# Editing a minibinder against a ribonuclease P protein

Target, the ribonuclease P protein component from Candidatus Kryptonia: MSDKRFGLSKKEIIKKSAEITQIIKNSNSVAGNLIKIYFRFGPARDVVSRVAFAVSRKVKKAVLRNRAKRLLREVYRLNKHRLIDLLSLRNMAIDMVLIFIGEAEMLKRLKYADFESDFLPLIEKILKYNE

Starting design, an 87-residue minibinder: QVVKNQNEAMKIYMKITQLPGFDPKKHPEFNKVAEKLYEGEDIVKNLEELIKLVEEYAKEAKGEDAEKVKEKAKKIIEKLKKLLKKQ

Structure prediction before any mutation:
Amino acid sequence: MSDKRFGLSKKEIIKKSAEITQIIKNSNSVAGNLIKIYFRFGPARDVVSRVAFAVSRKVKKAVLRNRAKRLLREVYRLNKHRLIDLLSLRNMAIDMVLIFIGEAEMLKRLKYADFESDFLPLIEKILKYNE
Amino acid sequence: QVVKNQNEAMKIYMKITQLPGFDPKKHPEFNKVAEKLYEGEDIVKNLEELIKLVEEYAKEAKGEDAEKVKEKAKKIIEKLKKLLKKQ
Repeated sequence: MSDKRFGLSKKEIIKKSAEITQIIKNSNSVAGNLIKIYFRFGPARDVVSRVAFAVSRKVKKAVLRNRAKRLLREVYRLNKHRLIDLLSLRNMAIDMVLIFIGEAEMLKRLKYADFESDFLPLIEKILKYNE
Repeated sequence: QVVKNQNEAMKIYMKITQLPGFDPKKHPEFNKVAEKLYEGEDIVKNLEELIKLVEEYAKEAKGEDAEKVKEKAKKIIEKLKKLLKKQ
């Protein structure tokens, strides 16, 4: 089954709710139609990119919230290496919170490709933030 | 407000880590000061220390990149001093 380079290890996940709240409250952000990313650059460390996944309070149904979280996790997991590689070259690290901000009813029909199309430009914006 | 200033410090720090010839293994003191700034620890003191570190790095620059390093370091120091004044 799994390709370890696309894994999402325990160390890559931001677990403390206080830490997540600080990132959301006082960080820079970028947003597409489906995904908002709060992000905070930091000095170099072993784990270059750390992430948390959240869903807008507008999405009430657990099935839809779980689907949104899974799609966020997958799009990050499969596309994180460009971010990690470039930040590693810059001797920097990043903490991020990915939030689904689209309409709840869209989740029934949204596919991975929709999330990827929204996500990739946001990563480019983040990488250009300090340019 | 404090977190916004910490984010600005990291934006400037990323310019430092991209100075020509910069090798974090040779200069671990930069990352140590940056960690304190990231955490919001003694911000004034650590901004002043970061300015000193950039000054010494530029002073010691040699080879064909030396002039470029000194030019970029001057701009970085100006940004750090502006941020320091906001504290």

The site on the target included a stretch from R40 to A44, a patch formed by R90, N91 and M92, and N26 and N130 nearby. The binder faced it mainly with its first two helices. All structures and binding outcomes here came from computational prediction, and none was measured in an experiment.

## Around target P43 and M92

The first variant, Y13L, was predicted to diminish binding sharply. Y13, on the binder's first helix, had rested against target P43 and M92, and with leucine the complex could not be modelled reliably. A broad aromatic ring may span those residues better than a shorter, branched side chain.

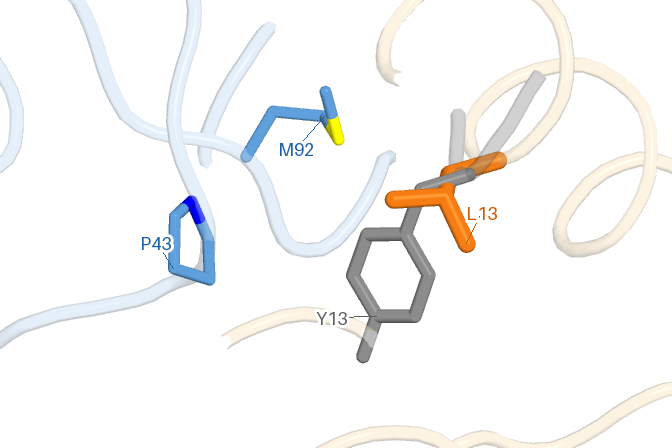
Y13L beside target P43 and M92, with the old side chain in gray, the new one in orange and target residues in blue. These views use one predicted model apiece and draw its polar contacts as dashes; only those that persist from model to model count as bonds in the text.

M14E, next door, left predicted affinity about the same. Methionine had touched target F41, M92 and N130. Glutamate kept M92 and formed a salt bridge with target R90, while binder K11 lost its backbone hydrogen bond to target N130. The gain and losses plausibly cancelled, and M14 stayed.

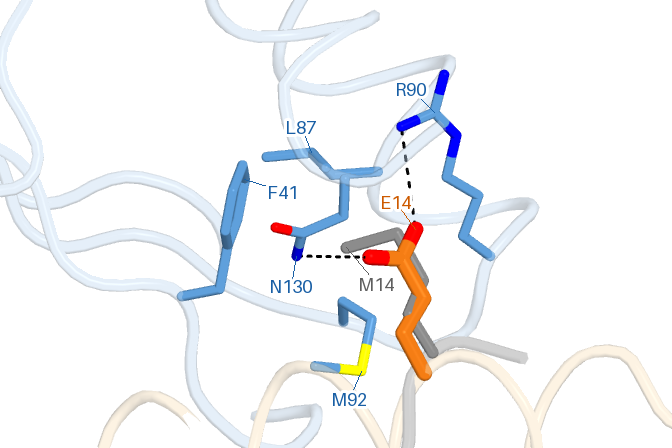
M14E with target F41, R90, M92 and N130.

On the second helix, A34I was expected to hurt badly. Alanine had sat against target P43, and isoleucine gave no dependable binding arrangement. There was probably little room for more than a methyl group.

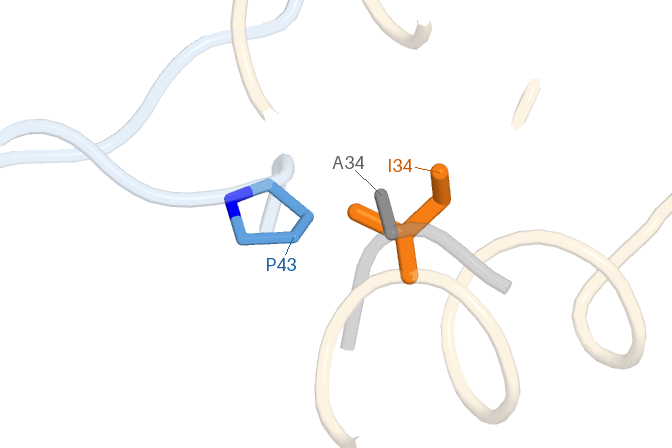
A34I next to target P43.

## Backbone contacts at target R90 and A44

With T17D, predicted affinity fell steeply. This first-helix threonine had hydrogen-bonded to the backbone of target R90 and leaned on N91, but the aspartate variant had no credible placement. A carboxylate cannot donate a hydrogen bond as a hydroxyl can, so it may have been a poor partner for that backbone.

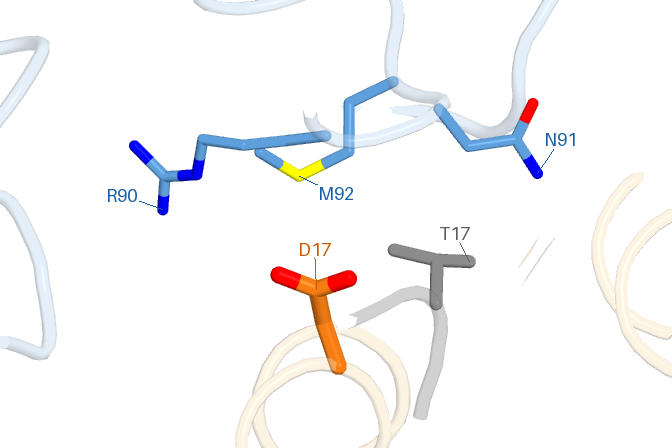
T17D with target R90, N91 and M92.

N31Y, on the second helix, was predicted to be harmful. Tyrosine preserved asparagine's hydrogen bond to the backbone of target A44 and added packing against P43 and A44. Binder M10 and K11 gained contact with target P43 and Y129 respectively, but binder A34 and E35 lost touch with P43. The bulky ring may have shifted how the helices sat.

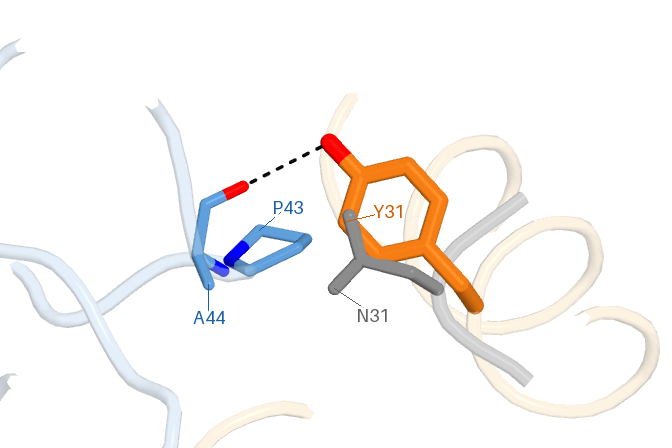
N31Y beside target P43 and A44.

## Along the first helix

Q6W was expected to hurt. Glutamine had only grazed target R40, and tryptophan settled against it. However, binder N7 lost its hydrogen bond to the backbone of target N26, and binder K11 lost its own to target N130. The new packing apparently did not repay those losses.

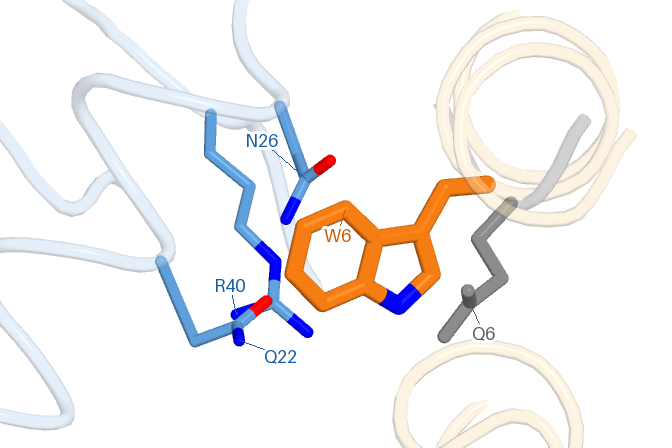
Q6W with target Q22, N26 and R40.

Predicted affinity dropped a long way with M10R. Methionine had lain across target F41 and G42, and arginine left the binder's position uncertain. Burying a charge there, close to target R40, would probably be costly.

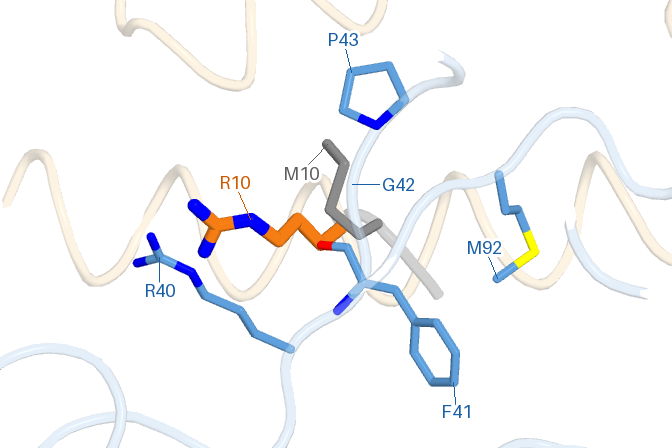
M10R with target R40, F41, G42 and P43.

T17V was predicted to diminish binding. Valine, similar to threonine in shape, touched target N91 and M92 but had no hydroxyl for the R90 backbone. Binder K11 also lost its contacts with target N130, and binder Q18 came away from R90. Shape alone seemed enough to keep the binder docked, though less favorably.

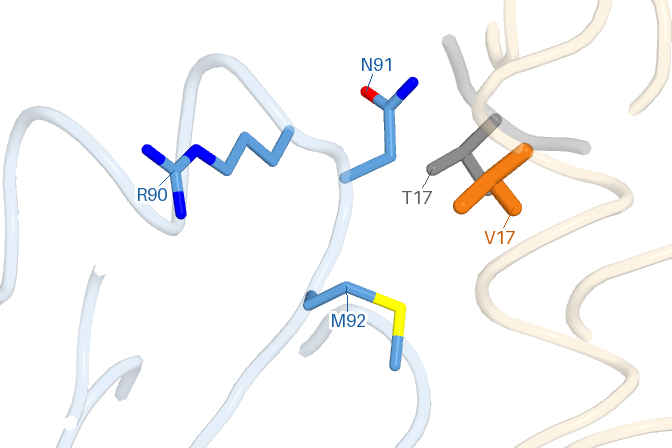
T17V beside target R90, N91 and M92.

K4R was predicted to be harmless, with no real gain either. Neither lysine nor arginine made lasting contact with the target, which fits a neutral result. K4 was retained.

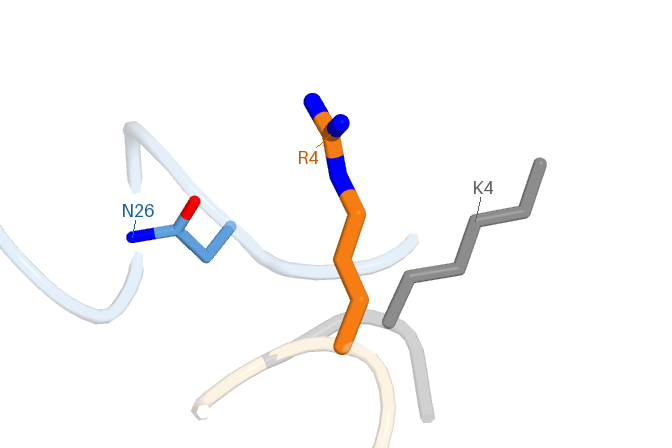
K4R with target N26.

## Facing target R90

T17G was expected to hurt severely, and it produced no trustworthy complex. Glycine removed the side chain that had met the target's R90 backbone and N91. It also tends to loosen helices, which may have added to the cost.

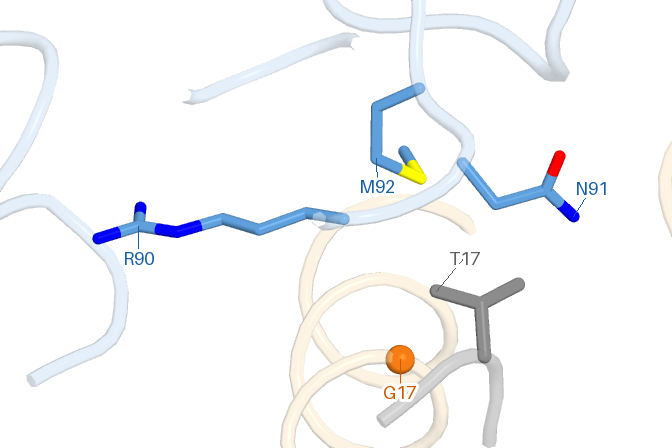
T17G with target R90, N91 and M92.

Predicted affinity fell with Q18R. The neutral glutamine had nestled against target R90, whereas arginine brought a positive charge close to that positive side chain. Repulsion was the likely cause.

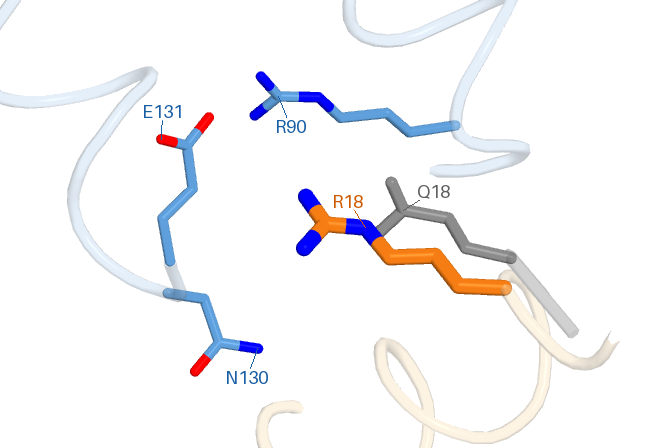
Q18R near target R90, N130 and E131.

## The stretch from target F41 to A44

N31H was predicted to be harmful. Histidine kept the hydrogen bond to the target's A44 backbone, and binder M10 and K11 again picked up target P43 and Y129. These contacts did not explain the decline, though both rings tried here fared worse than the compact asparagine.

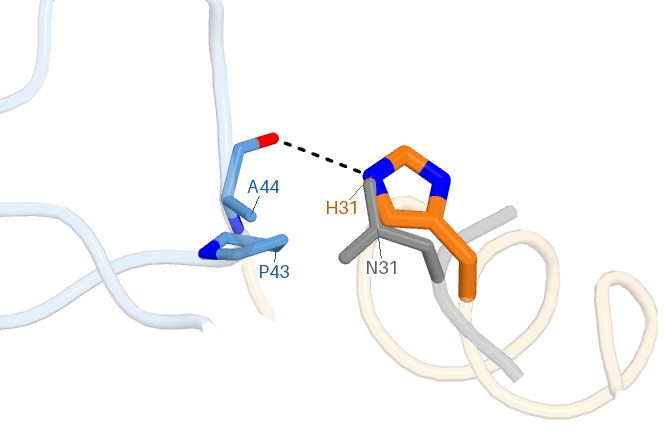
N31H beside target P43 and A44.

M10L was predicted to diminish binding greatly. Leucine is hydrophobic like methionine, yet it gave no reliable model of the complex. Taken with M10R, this suggested that the surface at target F41 and G42 suited a side chain that was both nonpolar and unbranched.

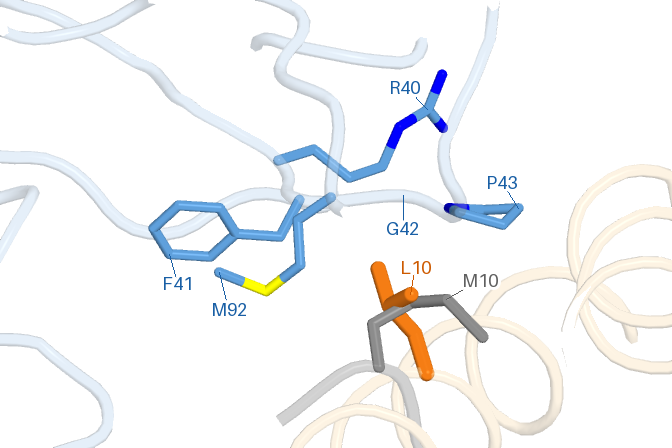
M10L with target R40, F41, G42 and P43.

## Target N26, P43 and N130

V3G, near the start of the first helix, was expected to help. Valine had pressed against target N26, while glycine hardly reached it. The contacts offered no clear reason for the gain, although removing bulk may have let the helix settle more comfortably. This variant became the best design so far, and later edits were made on it.

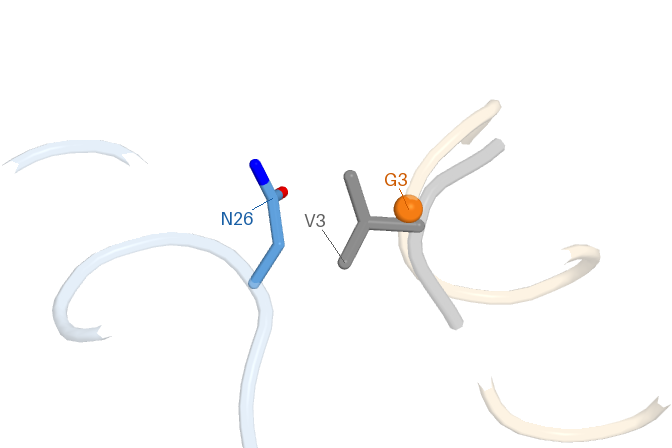
V3G next to target N26.

With A34V, predicted affinity plunged below that of the best design so far. Alanine's contact with target P43 gave way to an uncertain binding arrangement. Valine is smaller than isoleucine but fared similarly, reinforcing the inference that space here was tight.

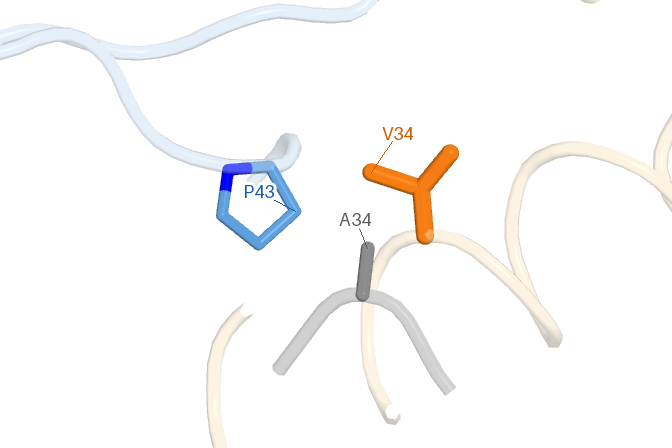
A34V next to target P43.

K11L was predicted to boost binding. Lysine had touched target N130 and bonded to it through the binder's backbone. Leucine kept both interactions and also reached target F41 and Y129, while binder K15 gained a hydrogen bond to the N130 backbone. A nonpolar side chain probably suited those aromatic rings better than a charged one. The edit was carried forward with V3G in the best design so far.

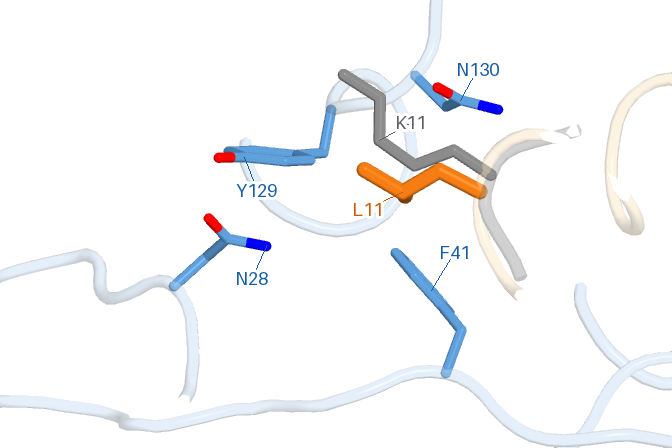
K11L among target N28, F41, Y129 and N130.

## Backbone contacts at target N26 and R90

N7G was expected to hurt. Asparagine had hydrogen-bonded to the backbone of target N26, and glycine made no persistent contact. Losing that bond, perhaps along with some helix stability, was the likely cost, and N7 stayed.

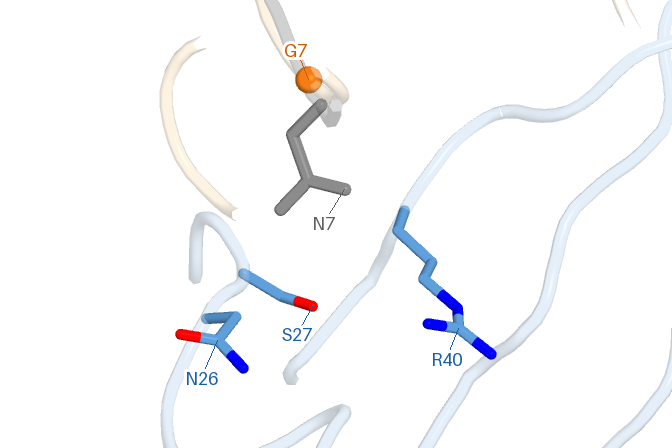
N7G with target N26, S27 and R40.

T17R was predicted to be very harmful, leaving no convincing placement for the binder. Threonine's compact fit against the target's R90 backbone and N91 was exchanged for a long, positive side chain that may have crowded the patch or repelled R90. Of the replacements at this position, only valine, the closest to threonine in shape, avoided a large predicted loss.

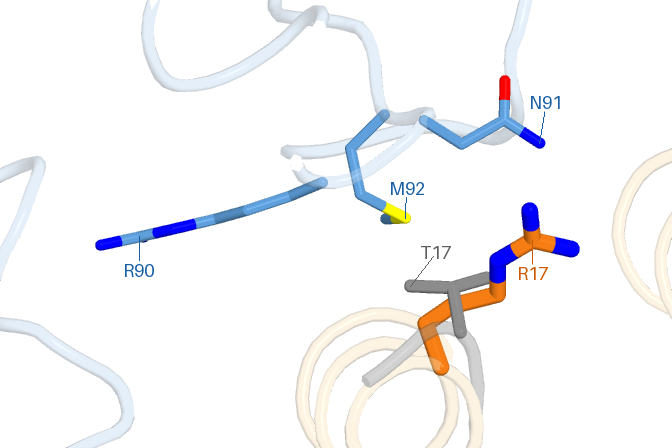
T17R with target R90, N91 and M92.

## What this target wants

The best design overall was V3G+K11L, with a confidently modelled interface and predicted binding far better than that of the starting design.

Final sequence: QVGKNQNEAMLIYMKITQLPGFDPKKHPEFNKVAEKLYEGEDIVKNLEELIKLVEEYAKEAKGEDAEKVKEKAKKIIEKLKKLLKKQ

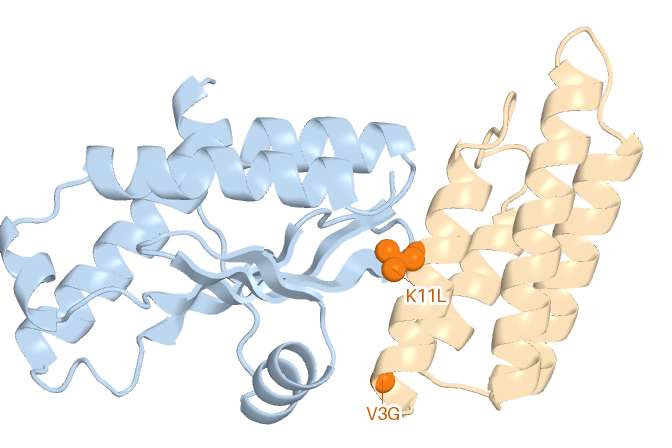
The final complex, with the target in pale blue, the binder in pale orange and the side chains changed from the start as orange spheres.

The predictions favored a close fit around target F41, G42, P43 and M92, supplied by the binder's flexible M10, aromatic Y13 and small A34. They also favored leucine at binder position 11, against target F41 and Y129, and glycine over valine at position 3. Binder Y38 touched target R40, G42 and P43 and hydrogen-bonded to R40 and D95, but it was never edited, so its importance remained untested.

Around that core, the predictions preferred compact polar side chains bonded to the target's backbone: binder N7 to target N26, binder T17 to target R90, and binder N31 to target A44. Binder position 14 tolerated either methionine or glutamate, and position 4 either lysine or arginine.

The changes to avoid, by these predictions, were extra bulk at binder positions 6, 31 and 34, leucine or arginine at 10, leucine at 13, and positive charge facing target R90. Stripping the hydrogen-bonding group from binder position 7 or 17 was also disfavored. Added contacts did not always raise predicted affinity, and the added packing that helped left the existing hydrogen bonds and packing in place.